The target is a bacterial DsrE/DsrF-like domain-containing protein: MNKLFVLWKTDNLIDIEQMVIPYIHHSKKMGWWDEIEVMIWGASQKVVANNFSIKVDIEAMKHDGIKFNACKSCSDNLCVSNELSALGVDVVYTGEILTDRLQSDEYKVITF

The starting binder is a 78-residue minibinder: SWRPYAEELLDVLITMARNAGLDKEDELKQAKANFLRKAGDDKDVAREYFEKFLDILPEKFGDQREILRRKMEKVLAQ

Computed backbone of the complex, before any changes:
């Protein structure tokens, strides 16, 4: 089983629109990964909370079975926890999750 | 083919409208069905029926219509 874990931190709109979202979405649609989990942590949270076009893209990726979580401590500090939750992103404390995925033999881990 | 991508976009927009409290879900579903049935492989008909779908969305989505048209254009380019 091929599992991808993505730590998505970048707020660079060009990178998000040209690479981050296209790779995650297309690679899942093509069946290159059986599972994709995306963790939204850092500056990316403000972009996701405030950009309608990216919200549409996230809803499409969720529609394809991609799972999204976000660092609660980060989202509380940025005042975007409600916006992320409304998008169906699982707002939780993420340090142990990230550590587990990095130490696991089941996941390939990439940071964007 | 662009048709599965178009169906996905329409489903996503119905979900987003439902989550925003729009009470026109049945009308949106009918407009999606009309889109899929009438467009075939004709991109101009697809654009026409996508406009009919957009007309059902509430006025608060008005500023986003051009963003949604650009997303449909990317879909049609598949």
């Amino acid at each position: 089983m091929n599992k991808l874990f993505v730590l998505w931190k970048t707020d660079n709109l060009i990178d998000i629109e040209q690479m981050v979202i296209p790779y995650i979405h297309h690679s899942k649609k093509m069946g290159w990964w059986d599972e994709i989990e995306v963790m939204i942590w850092g500056a990316s949270q403000k972009v996701v909370a405030n950009n309608f076009s990216i919200k549409v893209d996230i809803e499409a990726m969720k529609h394809d079975g991609i799972k999204f979580n976000a660092c609660k401590s980060c989202s509380d500090n940025l005042c975007v926890s409600n916006e992320l939750s409304a998008l169906g992103v699982d707002v939780v404390y993420t340090g142990e999750i990230l550590t587990d995925r990095l130490q696991s033999d089941e996941y390939k881990v990439i940071t964007f | 083919s662009w048709r599965p991508y178009a169906e996905e976009l329409l489903d996503v927009l119905i979900t987003m409208a439902r989550n925003a409290g729009l009470d026109k879900e049945d009308e949106l579903k009918q407009a999606k069905a009309n889109f899929l049935r009438k467009a075939g492989d004709d991109k101009d008909v697809a654009r026409e029926y996508f406009e009919k779908f957009l007309d059902i969305l509430p006025e608060k989505f008005g500023d986003q219509r051009e963003i949604l048209r650009r997303k449909m254009e990317k879909v049609l380019a598949q």

The site is a helical surface of the target. From binder helix 1, Y5 rests against target K29, while V12 and M16 cover the stretch from target V56 to H63. Binder E8 forms a salt bridge with target K29 and a hydrogen bond with H25, and lies against A60 and H63, near the like-charged D64. Binder F61, Q64, I67 and L68 surround target F52. From helix 4, binder K71 hydrogen-bonds to target S53 and pairs with D57.

All structures and binding effects here are computed, not measured. Each trial mutates the parent sequence, meaning the best binder so far.

What does Y5L+D11E+V12I+Q64M do to the starting design?

Prediction: The modelled interface deteriorates. Binder L5 only grazes target K29, where tyrosine lay against it, and E11 gives up a faint contact with target H63. I12 and M64 keep their predecessors' partners, but binder E8 loses target H25, A60 and H63. A looser helix 1 may be responsible, though no single mutation can be blamed.

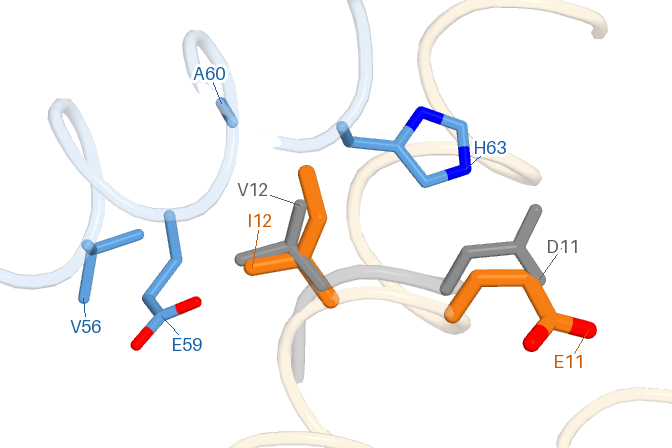
V12I and D11E beside target V56, E59, A60 and H63, with old side chains gray, new ones orange and target residues blue. These views use one predicted model apiece and draw its polar contacts as dashes; only those that persist from model to model count as bonds in the text.

How does the binder respond to E8Q+L9R+D11N+M16G?

Prediction: These mutations are predicted to destabilize the complex severely. The binder can no longer be placed reliably, so its new contacts are unknown. Glutamine lacks the charge that paired with target K29, and glycine removes the side chain covering target V56 and E59 while also tending to weaken helices. Either could contribute.

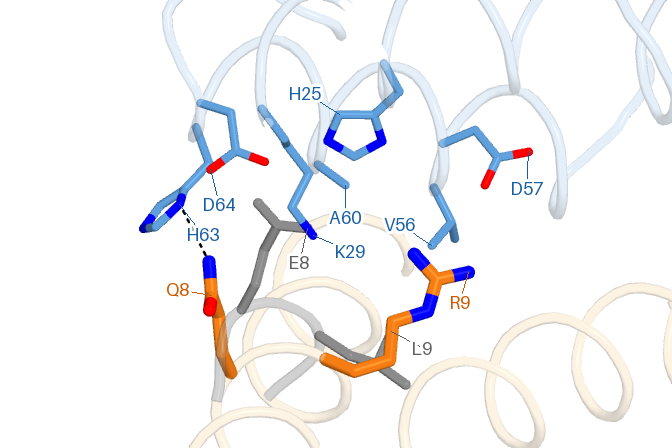
E8Q and L9R with target H25, K29, V56, D57, A60, H63 and D64.

What about L68M alone?

Prediction: The modelled interface improves. Methionine lies against target F52, as leucine did, and binder L13 settles onto target V56. Meanwhile binder E8 loses target H25 and A60, and binder F61 leaves F52. The flexible, unbranched side chain may fit the aromatic ring better, although the contacts alone do not explain the gain. L68M enters the parent sequence.

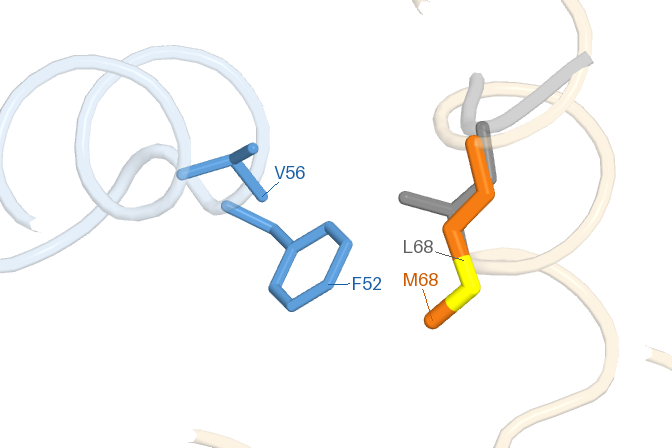
L68M beside target F52 and V56.

What happens with M68Y at the same position?

Prediction: A large destabilization of the complex is expected. Tyrosine still meets target F52, and binder E8 regains its hydrogen bond to target H25, but binder L13 leaves target V56. Since leucine and methionine both fare better, the position seems to prefer an aliphatic chain to a rigid ring with a polar tip.

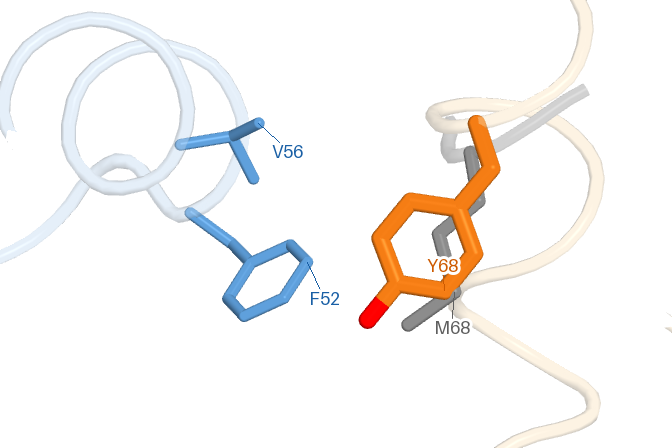
M68Y beside target F52 and V56.

Where does E8P lead?

Prediction: The modelled interface deteriorates sharply. Proline touches target A60 and H63 and removes the like-charge pairing with target D64, but sacrifices the salt bridge to K29. Binder V12 shifts from target A60 and H63 toward V56. Proline also lacks the backbone NH needed for helical hydrogen bonding, so distortion may matter as much as the lost charge.

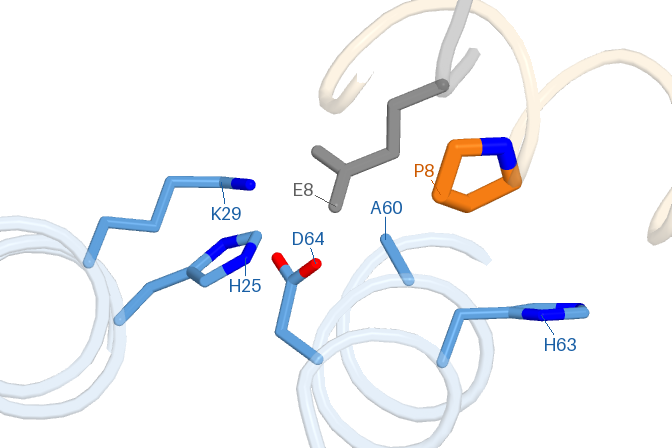
E8P with target H25, K29, A60, H63 and D64.

How does L13Y+T15R+I67D+K74E fare?

Prediction: The combination is predicted to destabilize the complex greatly. Binder Y13 adds target F52 to its V56 contact, and R15 gains a salt bridge with target E59, while E74 stays out of contact. However, binder D67 keeps target F52 but loses S53, K71 loses its hydrogen bond to the S53 backbone, and Y5 leaves target K29. A carboxylate against a nonpolar ring is a plausible cost, though it is not tested alone.

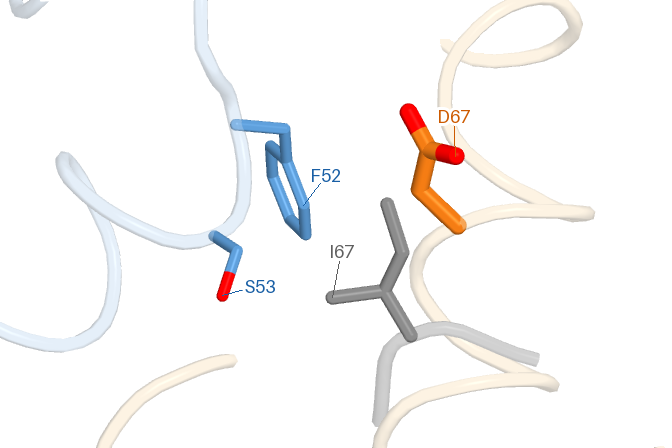
I67D beside target F52 and S53.

What follows from E8G+V12N+Q64V+K71Q?

Prediction: The modelled interface deteriorates badly, and no dependable arrangement of the two proteins emerges. The mutations remove the charges that paired with target K29 and D57, put a polar amide where valine covered target A60, and replace the glutamine beside F52. Losing anchors on two helices at once may be too much.

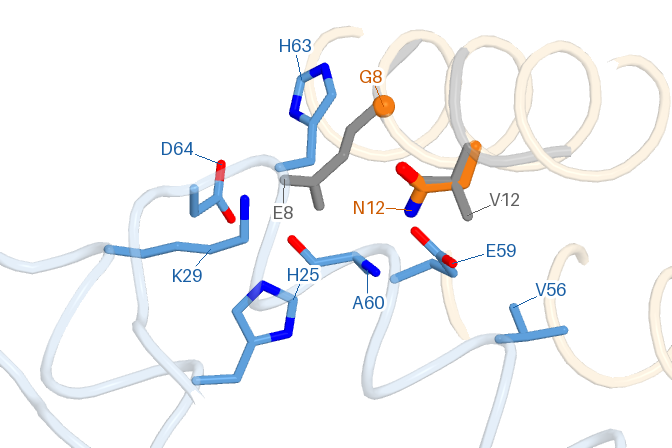
V12N and E8G, laid onto the parent's pose, with target H25, K29, V56, E59, A60, H63 and D64.

What is the effect of N34D+P58D+I67V+V75A?

Prediction: This set is predicted to stabilize the complex. Only position 67 is in steady contact with the target, and valine keeps isoleucine's partners, F52 and S53. Binder F61 returns to target F52, while L13 eases off target V56. The other mutations might adjust how the binder's helices sit, but the credit cannot be divided. All four join the parent sequence.

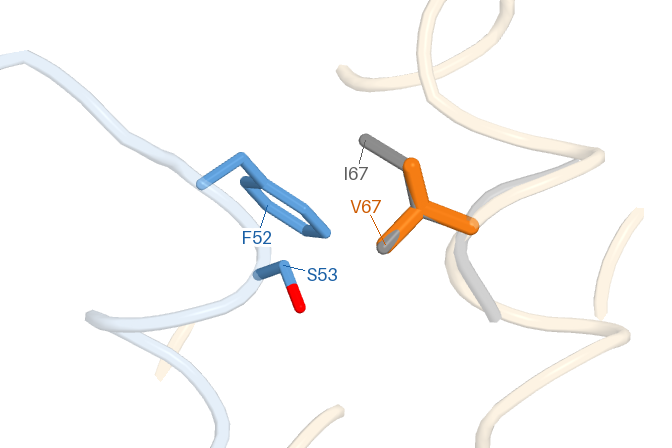
I67V beside target F52 and S53.

What does Q64N change?

Prediction: The modelled interface holds about level. Asparagine is one methylene shorter than glutamine, yet this binder loop residue still rests against target F52. Either amide appears to serve, and the parent sequence keeps Q64.

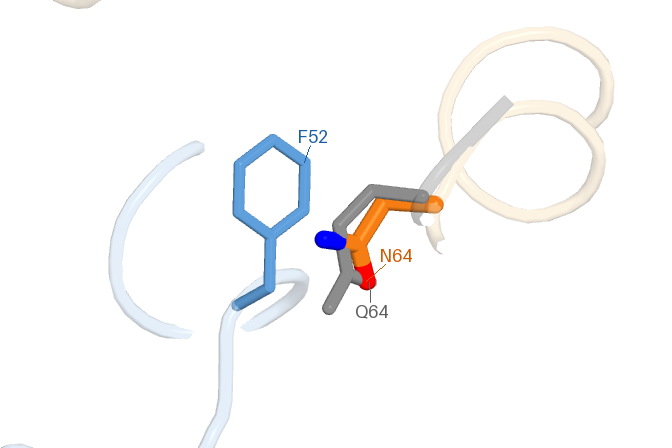
Q64N beside target F52.

How about S1N+D11E+L13I+Y49E?

Prediction: Together these are expected to destabilize the complex. The longer binder E11 hydrogen-bonds to target H63, which aspartate only brushed, while I13 loses leucine's faint contact with target V56. Binder positions 1 and 49 have no steady target contact before or after. The contacts explain little here, and the cost may lie within the binder's own fold.

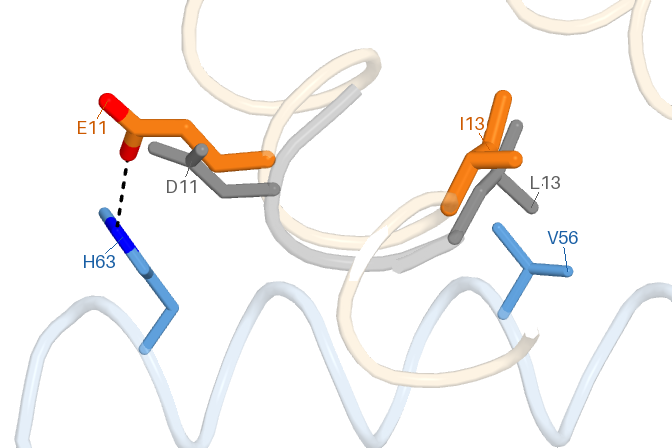
D11E and L13I with target V56 and H63.

What comes of E8F+F61R+Q64N+V67A?

Prediction: The modelled interface deteriorates markedly. Binder F8 lies against target A60, H63 and D64 but cannot form the salt bridge with K29, and binder Y5 also leaves that lysine. At target F52, binder R61 drops out of contact and A67 scarcely reaches, while N64 stays put. With Q64N neutral alone, the lost charge and thinner nonpolar cover are likelier causes.

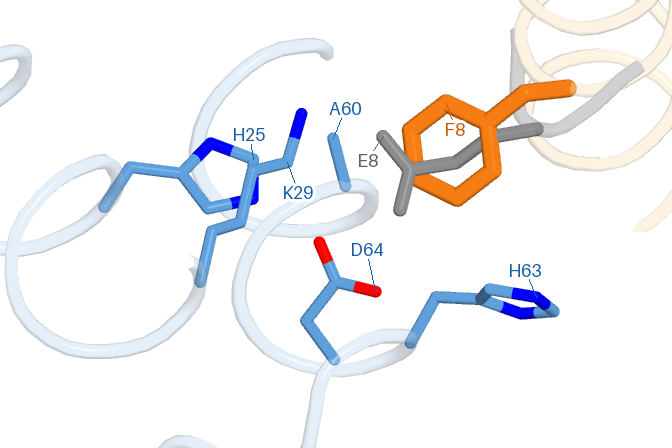
E8F with target H25, K29, A60, H63 and D64.

What does the binder make of Y5K+V12T+M16V+V67I?

Prediction: The complex is predicted to be strongly destabilized. Binder K5 puts a positive charge near target K29, where tyrosine offered a neutral ring. T12 adds target V56 to valine's contacts, the shorter V16 loses methionine's reach to target K55, and I67 keeps target S53 but not F52. Charge repulsion and poorer nonpolar fit may both contribute.

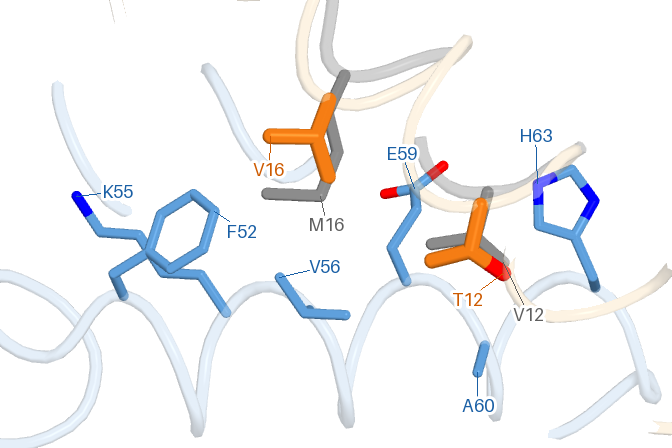
M16V and V12T with target F52, K55, V56, E59, A60 and H63.

And Y5F+L9R+V12F+M16L?

Prediction: The modelled interface deteriorates greatly. Binder F5 loses target K29, R9 grazes target A60 instead of V56, F12 extends to target H63, and L16 loses target E59. Binder E8 forfeits its salt bridge, while L13 reaches target F52 and N19 hydrogen-bonds to the backbone of target A86. This pattern suggests that helix 1 has shifted.

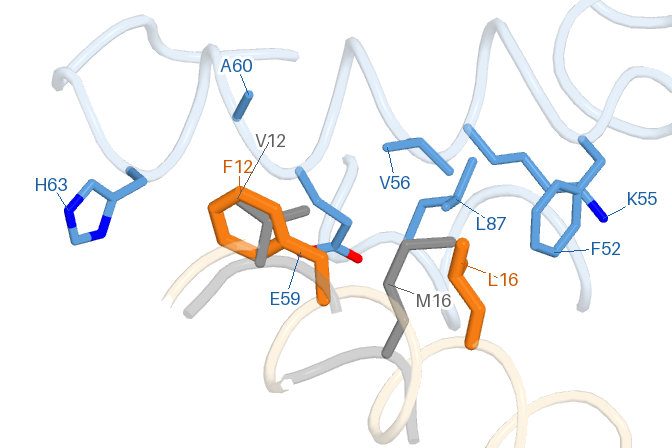
M16L and V12F with target F52, K55, V56, E59, A60, H63 and L87.

What results from Y5S+F61L+Q64N+K71W?

Prediction: Severe destabilization of the complex is expected, with the binder's position left uncertain. Tryptophan cannot reproduce lysine's salt bridge to target D57 and is unlikely to keep its hydrogen bonds to S53. The aromatic rings that met target K29 and F52 are gone too, so the individual costs remain unknown.

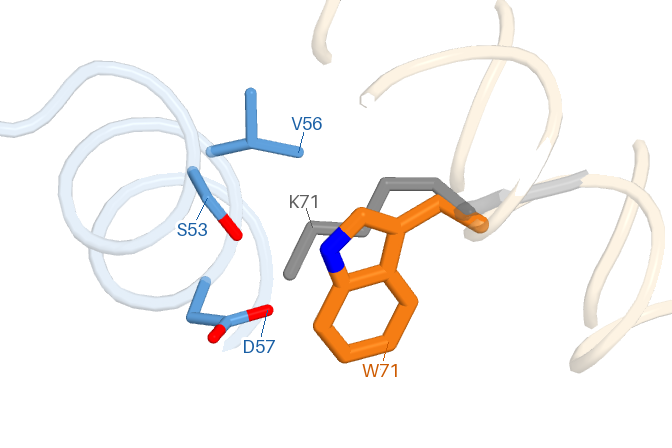
K71W, laid onto the parent's pose, with target S53, V56 and D57.

What does V12F do by itself?

Prediction: The modelled interface deteriorates steeply. Phenylalanine keeps target E59 and A60 and adds H63, but binder Y5 and E8 both lose target K29. Binder L13 again reaches target F52, and N19 the A86 backbone. The ring appears too bulky, levering helix 1 out of position, and this alone could account for the earlier result with V12F.

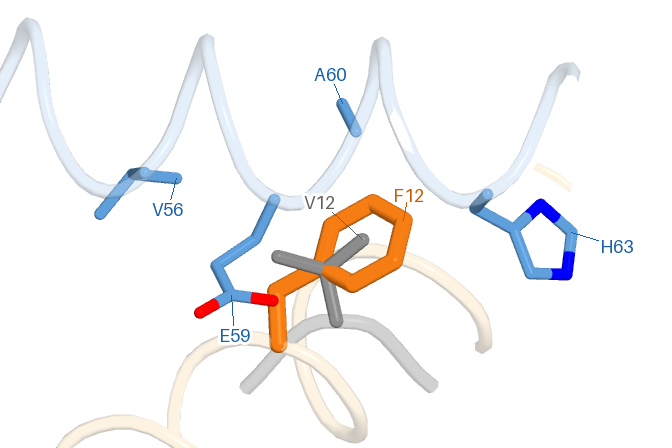
V12F with target V56, E59, A60 and H63.

And D11E on its own?

Prediction: The modelled interface is essentially unchanged. Binder E11 turns a glancing contact with target H63 into a hydrogen bond, perhaps too exposed to water to add much. The loss with S1N+D11E+L13I+Y49E therefore probably came from the other mutations. The parent sequence keeps D11.

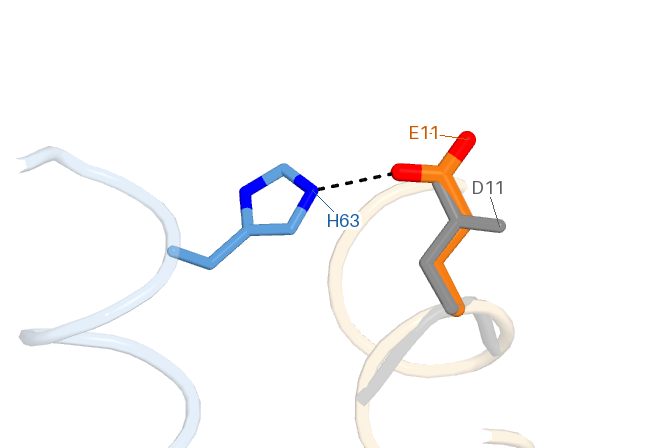
D11E beside target H63.

The best design carries N34D+P58D+I67V+L68M+V75A: SWRPYAEELLDVLITMARNAGLDKEDELKQAKADFLRKAGDDKDVAREYFEKFLDILDEKFGDQREVMRRKMEKALAQ

Its interface is modelled with confidence and is predicted to be far better than that of the starting design.

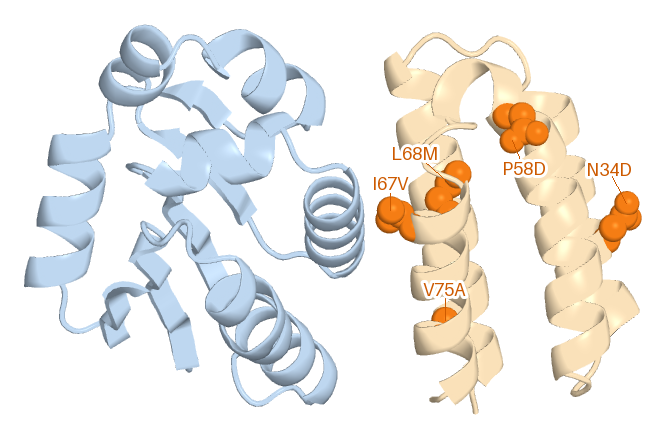
The whole final complex, with the target pale blue, the binder pale orange and side chains that differ from the start as orange spheres.

What, then, does this target want from a binder? The predictions favor a largely nonpolar collar around target F52: binder F61, V67 and M68, with either amide at 64. Along helix 1 they favor a compact V12 over target E59 and A60, and a long, flexible M16 spanning F52, K55, V56 and E59. Flanking this patch, they favor binder Y5 and the acidic E8 at target K29, and the basic K71 at target S53 and D57.

Single mutations argue against proline at binder position 8, phenylalanine at 12 and tyrosine at 68. Combined mutations suggest, less firmly, avoiding charges at 61 and 67, lysine at 5 and the loss of K71. Added hydrogen bonds or salt bridges do not guarantee a predicted gain, and the designs that do best preserve the snug fit and both flanking charge pairs.